Design review of a minibinder against holo-[acyl-carrier-protein] synthase

The binder covers a surface of holo-[acyl-carrier-protein] synthase from Spirochaetia made up of the end of a helix, a nearby loop and strands from both ends of the target chain, which may be one domain of the full protein. The binder is a helical miniprotein of 66 residues. Nothing here is measured: all structures and binding effects are computational predictions.

Target sequence: MIHGIGVDIVHVPEFAAALKEPGTTFFQRYFSRVECDYCEFAPYDQRAYRYAVRYAAKEACLKALDGARIHSPAAFRFEYPEASVCKDEYGRPYFQFHGRLADYVSALQLQSRLSLSHTGDYAIAQVSMECVV

Starting binder sequence: GDEGEEALEELLEELFEDEEPEELEAYREALKNLSPAAIEFLRSLSPEEREAYRRIIRPRVRAAAQ

Modelled complex:
Amino acid sequence: MIHGIGVDIVHVPEFAAALKEPGTTFFQRYFSRVECDYCEFAPYDQRAYRYAVRYAAKEACLKALDGARIHSPAAFRFEYPEASVCKDEYGRPYFQFHGRLADYVSALQLQSRLSLSHTGDYAIAQVSMECVV
Amino acid sequence: GDEGEEALEELLEELFEDEEPEELEAYREALKNLSPAAIEFLRSLSPEEREAYRRIIRPRVRAAAQ
Repeated sequence: MIHGIGVDIVHVPEFAAALKEPGTTFFQRYFSRVECDYCEFAPYDQRAYRYAVRYAAKEACLKALDGARIHSPAAFRFEYPEASVCKDEYGRPYFQFHGRLADYVSALQLQSRLSLSHTGDYAIAQVSMECVV
Repeated sequence: GDEGEEALEELLEELFEDEEPEELEAYREALKNLSPAAIEFLRSLSPEEREAYRRIIRPRVRAAAQ
């Protein structure tokens, strides 16, 4: 049974501009260490894309979690690094959840699916949350 | 085991005390595989958070019971 779905689209050049602000705490607020290491390992011209699509993934994840709460106010809050985007040995993206978000996902008995794509200046992420009950 | 089963029963009593006995059994079946960490998380919720969790779970459990 589908718990919820989420999609998010990011304009990479605008996102890249935000990343370059001196003294920014943006990286710590939105990305796990694993994600930062992966993004910084990229060639310079690919780094903004890697960050942008991971930001879109977290937005999509939160929207997917909200799918069962139509007409209800939000009651739970999570930090973006708690939904860490990882890659398997074949390059397929998936979430590794941490902290309160991990506990919440487990308590709702959810399994996530994550897909990432880009074209031109845009990056997109799609997330589905499925109940295993 | 027995400790996990007892923790689940305490959770069900805390979250779903007002449910009918036959509905309570449906909640038990749906939540029987919760990890100890998930049970502890749910028991630590504020009253507002508990109500939000119930609102998510109740329709799901009732649909599965049909």

At the start, the binder's third helix lies over the target helix carrying D103, Y104 and A107. Its fourth helix runs from target F76 past L108 to M1 and C131. Each mutant carries replacements in the binder and is compared with the baseline, the best design so far.

Mutant 1. E49→R reverses a charge in the binder's fourth helix, where the glutamate rests against target F76 and forms a salt bridge with target R100. Computed binding goes down sharply, and the baseline stays. R49 instead touches target A75 and hydrogen-bonds to its backbone, while binder F41 picks up target F76. Binder L45 loses F76, and binder I57 loses target L108. Trading an attraction to R100 for a like charge probably unsettles the packing nearby.

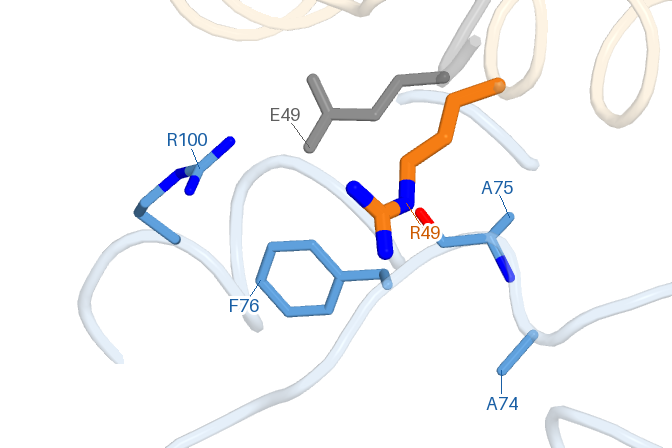
E49→R beside target A75, F76 and R100, with the old side chain gray, the new one orange and target residues blue. The close-ups each come from a single predicted structure, whose polar contacts are dashed; the description keeps to bonds found in a majority of the models.

Mutant 2. Y53→I replaces a fourth-helix tyrosine that lies against target A107 and L108 and hydrogen-bonds to the A107 backbone. The mutant ranks better and becomes the baseline. I53 gives up A107, keeps L108 and reaches target F76. A compact, branched hydrocarbon seems to fit between those hydrophobic side chains well enough to outweigh the lost hydrogen bond.

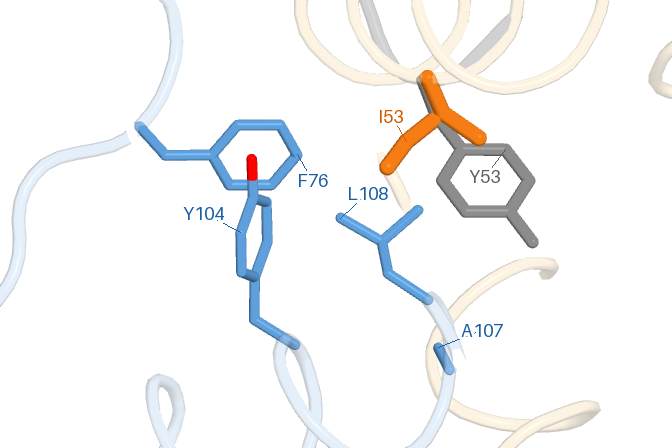
Y53→I with target F76, Y104, A107 and L108.

Mutant 3. A38→L and F41→K both alter the third helix. The alanine touches target A107, and the phenylalanine covers target D103, Y104 and A107. By the model, this mutant is far less likely to bind, and it is dropped. It has no reliable placement on the target, so its contacts cannot be read. Leucine may crowd a close approach between helices, or lysine may put a charge where a ring is needed.

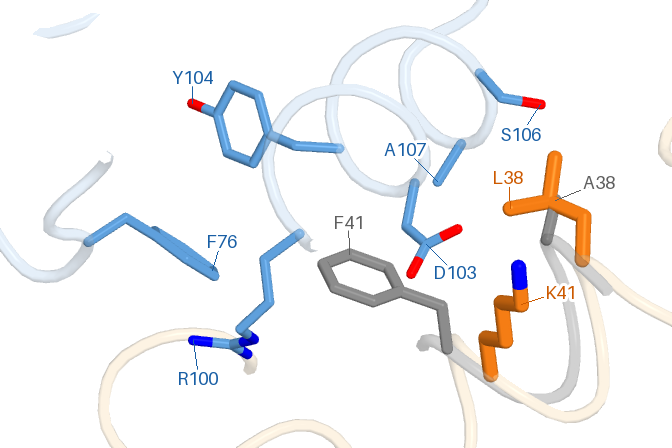
A38→L and F41→K laid onto the baseline's pose, near target D103, Y104, S106 and A107.

Mutant 4. E13→R reverses a charge in the first helix, at a position with no persistent target contact. Computed binding is essentially unchanged, and the baseline is kept. The arginine finds no steady partner either, which probably explains why its charge matters so little.

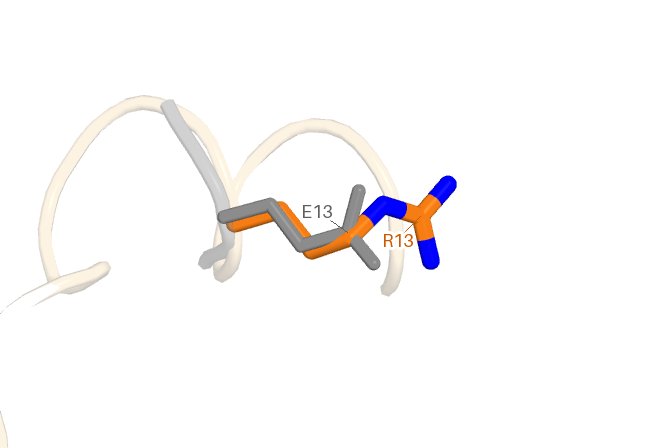
E13→R, with no target residue close enough to be drawn.

Mutant 5. A30→H comes with R60→Q. In the second helix, A30 makes a backbone hydrogen bond to target Q109. In the fourth, R60 lies against target M1 and C131 and hydrogen-bonds to target H3 and the L108 backbone. The modelled interaction gets stronger, and both replacements enter the baseline. H30 keeps the backbone bond and adds contact with target V133. Q60 holds M1 and C131, though neither of the arginine's hydrogen bonds appears in this model. The added ring contact or the shorter, neutral side chain could help, but their effects cannot be separated.

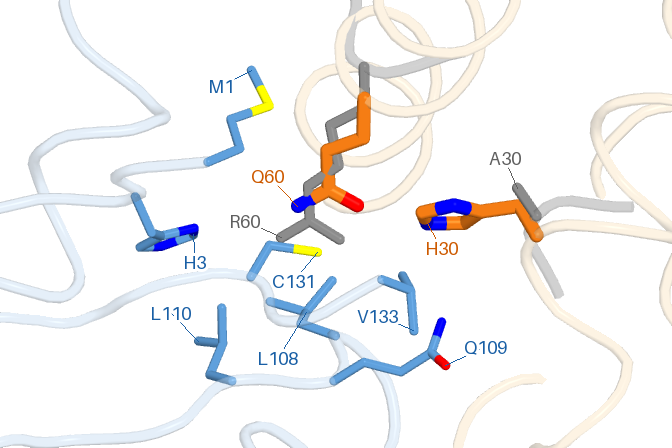
A30→H and R60→Q with target M1, H3, L108, Q109, C131 and V133.

Mutant 6. L34→M changes a loop residue touching target A107 and Q109, and F41→W enlarges the ring over target D103, Y104 and A107. The pair ranks far worse and is discarded. The model cannot settle on a bound arrangement. Both new side chains are hydrophobic, so shape is the likelier problem: tryptophan may be too broad, or methionine too flexible.

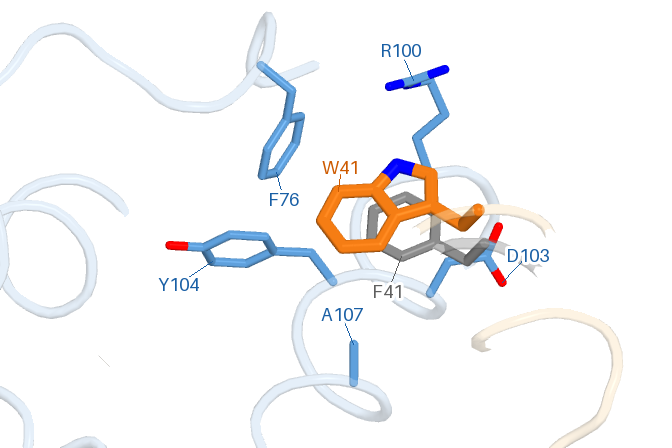
F41→W with target F76, R100, D103, Y104 and A107.

Mutant 7. L45→M replaces a loop leucine on target F76. With it, I53→Y restores the tyrosine where isoleucine now touches target F76, Y104 and L108. Computed binding falls a long way, so neither is kept. M45 still meets F76, while Y53 returns to target A107 and its backbone, keeping L108 but leaving F76 and Y104. Binder H30 also shifts, losing target V133 and its backbone bond to target Q109 while forming other hydrogen bonds to Q109 and A107. Mutant 2 makes the tyrosine a likely cause, though methionine may contribute.

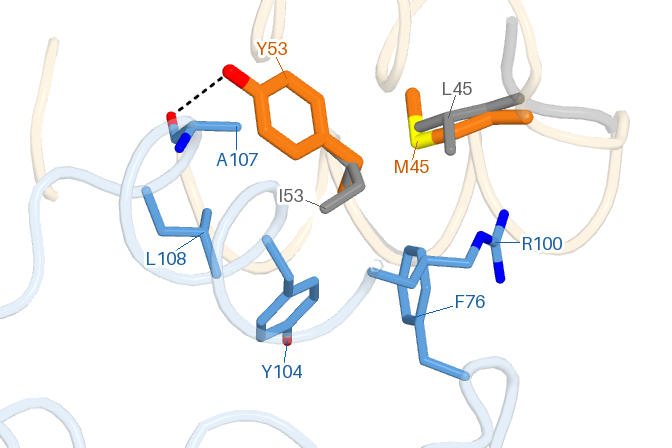
L45→M and I53→Y with target F76, R100, Y104, A107 and L108.

Mutant 8. A52→M and R55→L add hydrophobic side chains to the fourth helix. The alanine only grazes target A75 and F76, and the arginine hydrogen-bonds to target S72. The modelled interaction gets weaker, and the baseline stands. M52 lies against target R69, A75 and F76, whereas L55 just brushes S72. The extra contact at 52 brings no net gain, perhaps because methionine crowds the target loop or because leucine suits this polar edge poorly.

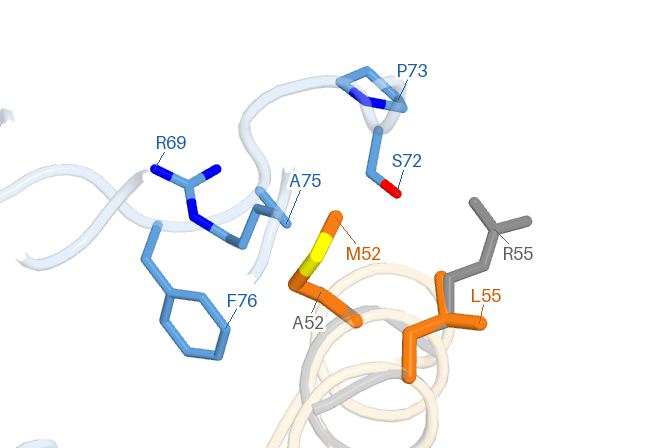
A52→M and R55→L with target R69, S72, A75 and F76.

Mutant 9. F41→R puts a charged side chain in place of the ring on target D103, Y104 and A107, and R55→K shortens the residue that hydrogen-bonds to target S72. The model rates this mutant much less likely to bind, and it is set aside. No dependable pose emerges. Losing the ring is the more drastic chemical change, and a possible pairing with D103 does not appear to compensate.

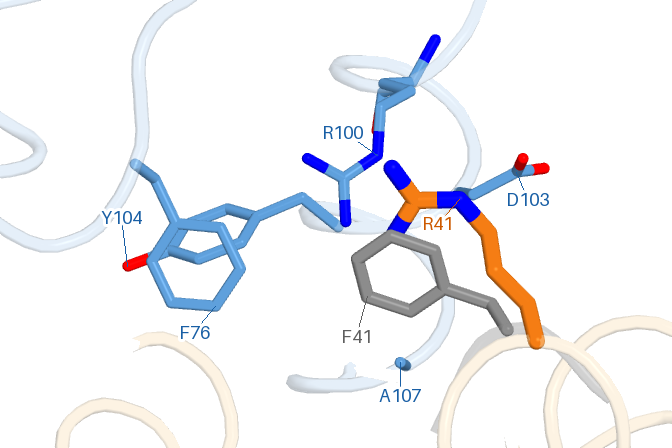
F41→R laid onto the baseline's pose, near target R100, D103, Y104 and A107.

Mutant 10. L34→V and I57→V each trim a hydrophobic side chain. The loop leucine touches target A107 and Q109, and the fourth-helix isoleucine touches target L108. Computed binding goes down steeply, leaving the baseline in place. V34 keeps Q109 but loses A107, and V57 hardly reaches L108. The shorter side chains probably leave gaps around the end of the target helix, though the cost of each is unknown.

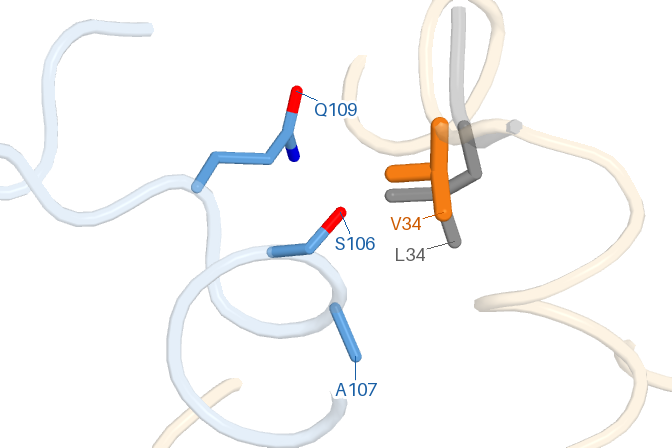
L34→V with target S106, A107 and Q109.

Mutant 11. A38→F and L42→W put aromatic rings at third-helix positions that both touch target A107. This mutant ranks much worse and goes no further. Its position on the target is uncertain. Because the small A107 lets the helices approach closely, either ring could plausibly force them apart. Mutant 3, which also enlarges position 38, fits that reading.

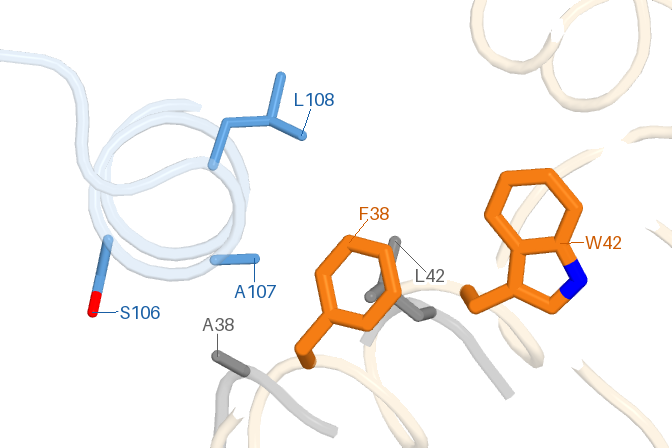
A38→F and L42→W with target S106, A107 and L108.

Mutant 12. S35→P changes a loop serine that skims target S106, and I53→Y again replaces the isoleucine on target F76, Y104 and L108. The modelled interaction is far weaker, and both are dropped. P35 remains marginal to S106. Y53 goes back to target A107 and L108, and binder H30 rearranges as in mutant 7, losing target V133. The same pattern with a different partner replacement points toward tyrosine, although proline could also strain the loop.

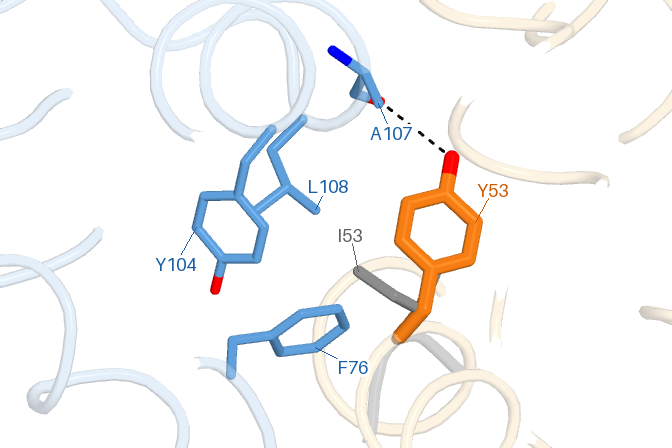
I53→Y with target F76, Y104, A107 and L108.

Mutant 13. I53→L moves the branch point of the side chain on target F76, Y104 and L108, while Q60→W replaces the glutamine against target M1 and C131. Predicted binding drops heavily, and the baseline holds. The model gives no trustworthy complex to inspect. Tryptophan may be too bulky beside the target strands, but the leucine cannot be assumed harmless.

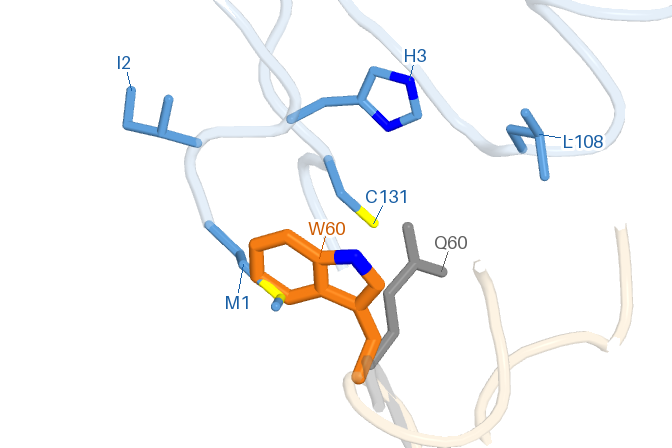
Q60→W laid onto the baseline's pose, near target M1, H3, L108 and C131.

Mutant 14. R55→K is made alone, replacing the arginine that hydrogen-bonds to target S72. It ranks about level with the baseline, which is retained. K55 makes only glancing contact with S72, so that hydrogen bond seems to be worth little. The result also points to F41→R as the main cause of the loss in mutant 9.

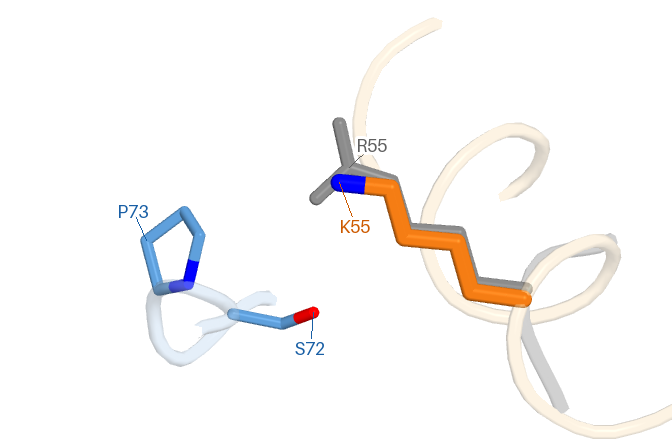
R55→K with target S72 and P73.

Mutant 15. E49→D shortens the acid that touches target F76 and pairs with target R100. I56→M replaces a fourth-helix residue nestled against target H3, A68 and L108. Binding becomes far less likely by the model, and neither replacement is carried forward. No well-defined pose remains. Aspartate may fall short of R100 despite its charge, or methionine may fill the isoleucine's space poorly.

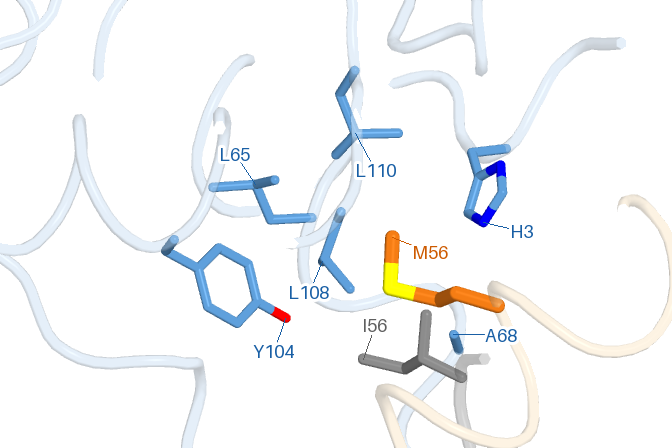
I56→M with target H3, A68, Y104 and L108.

Mutant 16. E23→Q neutralizes a second-helix residue with no steady target contact, and R55→E reverses the charge of the residue bonded to target S72. Computed binding goes up, making this the new baseline. E55 lies along target R69 and forms a salt bridge with it. Binder A52 also gains contact with R69, and binder A63 with target M1. Q23 stays clear of the target. The new charge pair is the likelier explanation, since arginine, lysine and leucine cannot make it, but R55→E is not tested alone.

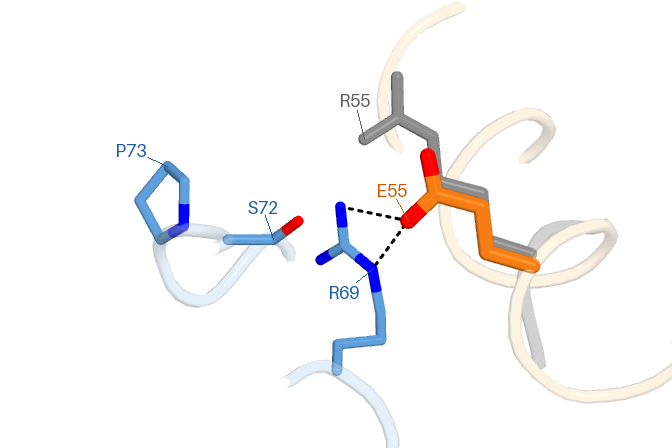
R55→E with target R69, S72 and P73.

Mutant 17. L45→I reshapes the loop residue on target F76, and A52→L enlarges the alanine now touching target R69. The mutant ranks far below the baseline and is not kept. I45 makes only faint contact with target F76 and R100, while L52 lies on target A74, A75 and F76. Binder I53 gains target Y104, but the salt bridge from binder E55 to R69 disappears. Bulk at 52 may displace the target loop, in line with mutant 8, and looser packing at 45 may add to the loss.

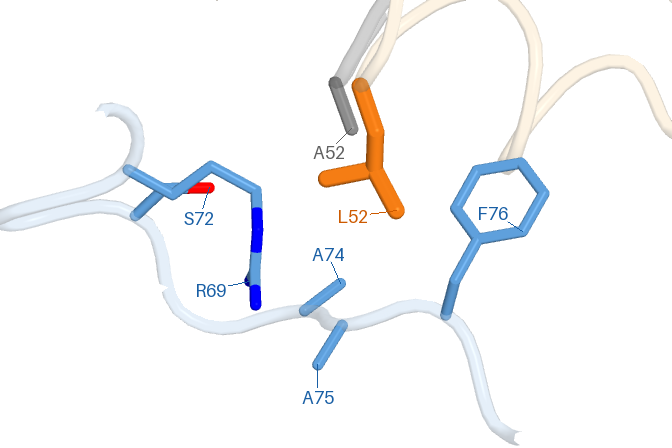
A52→L with target R69, A74, A75 and F76.

Mutant 18. H30→M replaces the histidine that touches target V133 and makes a backbone hydrogen bond to target Q109. Q60→E adds charge to a residue that meets target M1 and C131 and, in this baseline, hydrogen-bonds to the target L108 backbone. The modelled interaction weakens greatly, and the baseline stays. M30 keeps the backbone bond but loses V133, and E60 retains only M1. Binder A63 loses M1, while binder E48 gains target A75. Glutamate cannot donate a hydrogen bond as glutamine does, which may matter alongside the lost V133 contact.

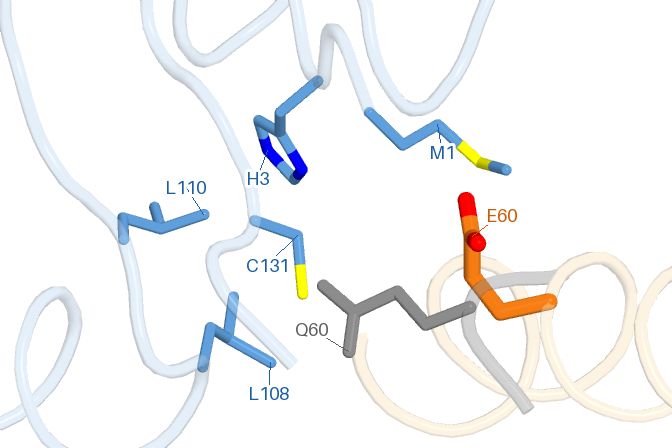
Q60→E with target M1, H3, L108 and C131.

The best design overall is mutant 16, which carries E23→Q, A30→H, Y53→I, R55→E and R60→Q. It ranks far better than the start, and its interface is predicted with confidence.

Final binder sequence: GDEGEEALEELLEELFEDEEPEQLEAYREHLKNLSPAAIEFLRSLSPEEREAIREIIRPQVRAAAQ

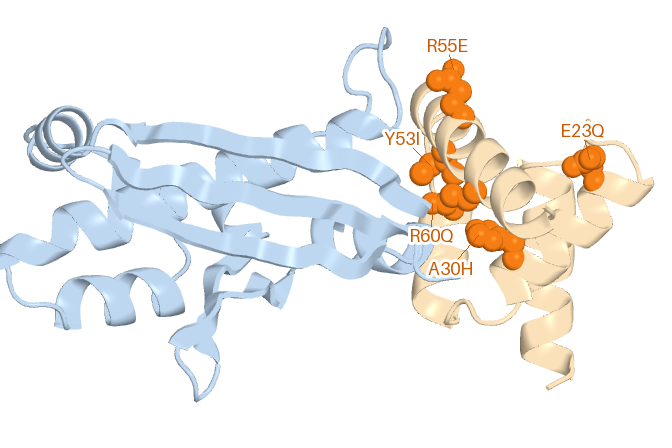
The final complex, with the target pale blue, the binder pale orange and side chains that differ from the start as orange spheres.

The predictions favor a closely fitted hydrophobic center on target F76, Y104, A107 and L108. Binder L34, A38, F41 and L42 surround A107, with a small side chain at 38 and phenylalanine at 41. Binder L45 covers F76, and I53, I56 and I57 gather around L108, with isoleucine preferred to tyrosine at 53. At the rim, the model favors glutamates at binder 49 and 55 facing target R100 and R69, with alanine at 52 between them. The best design also has histidine at 30 against target Q109 and V133, and neutral glutamine at 60 beside target M1 and C131.

The predictions argue against a positive charge at binder 41 or 49, added bulk at 38, 41, 42 or 52, shorter side chains at 34 and 57, and tryptophan or an acid at 60. Most of these warnings come from paired replacements, so they are less certain than the single-replacement results at 49 and 53.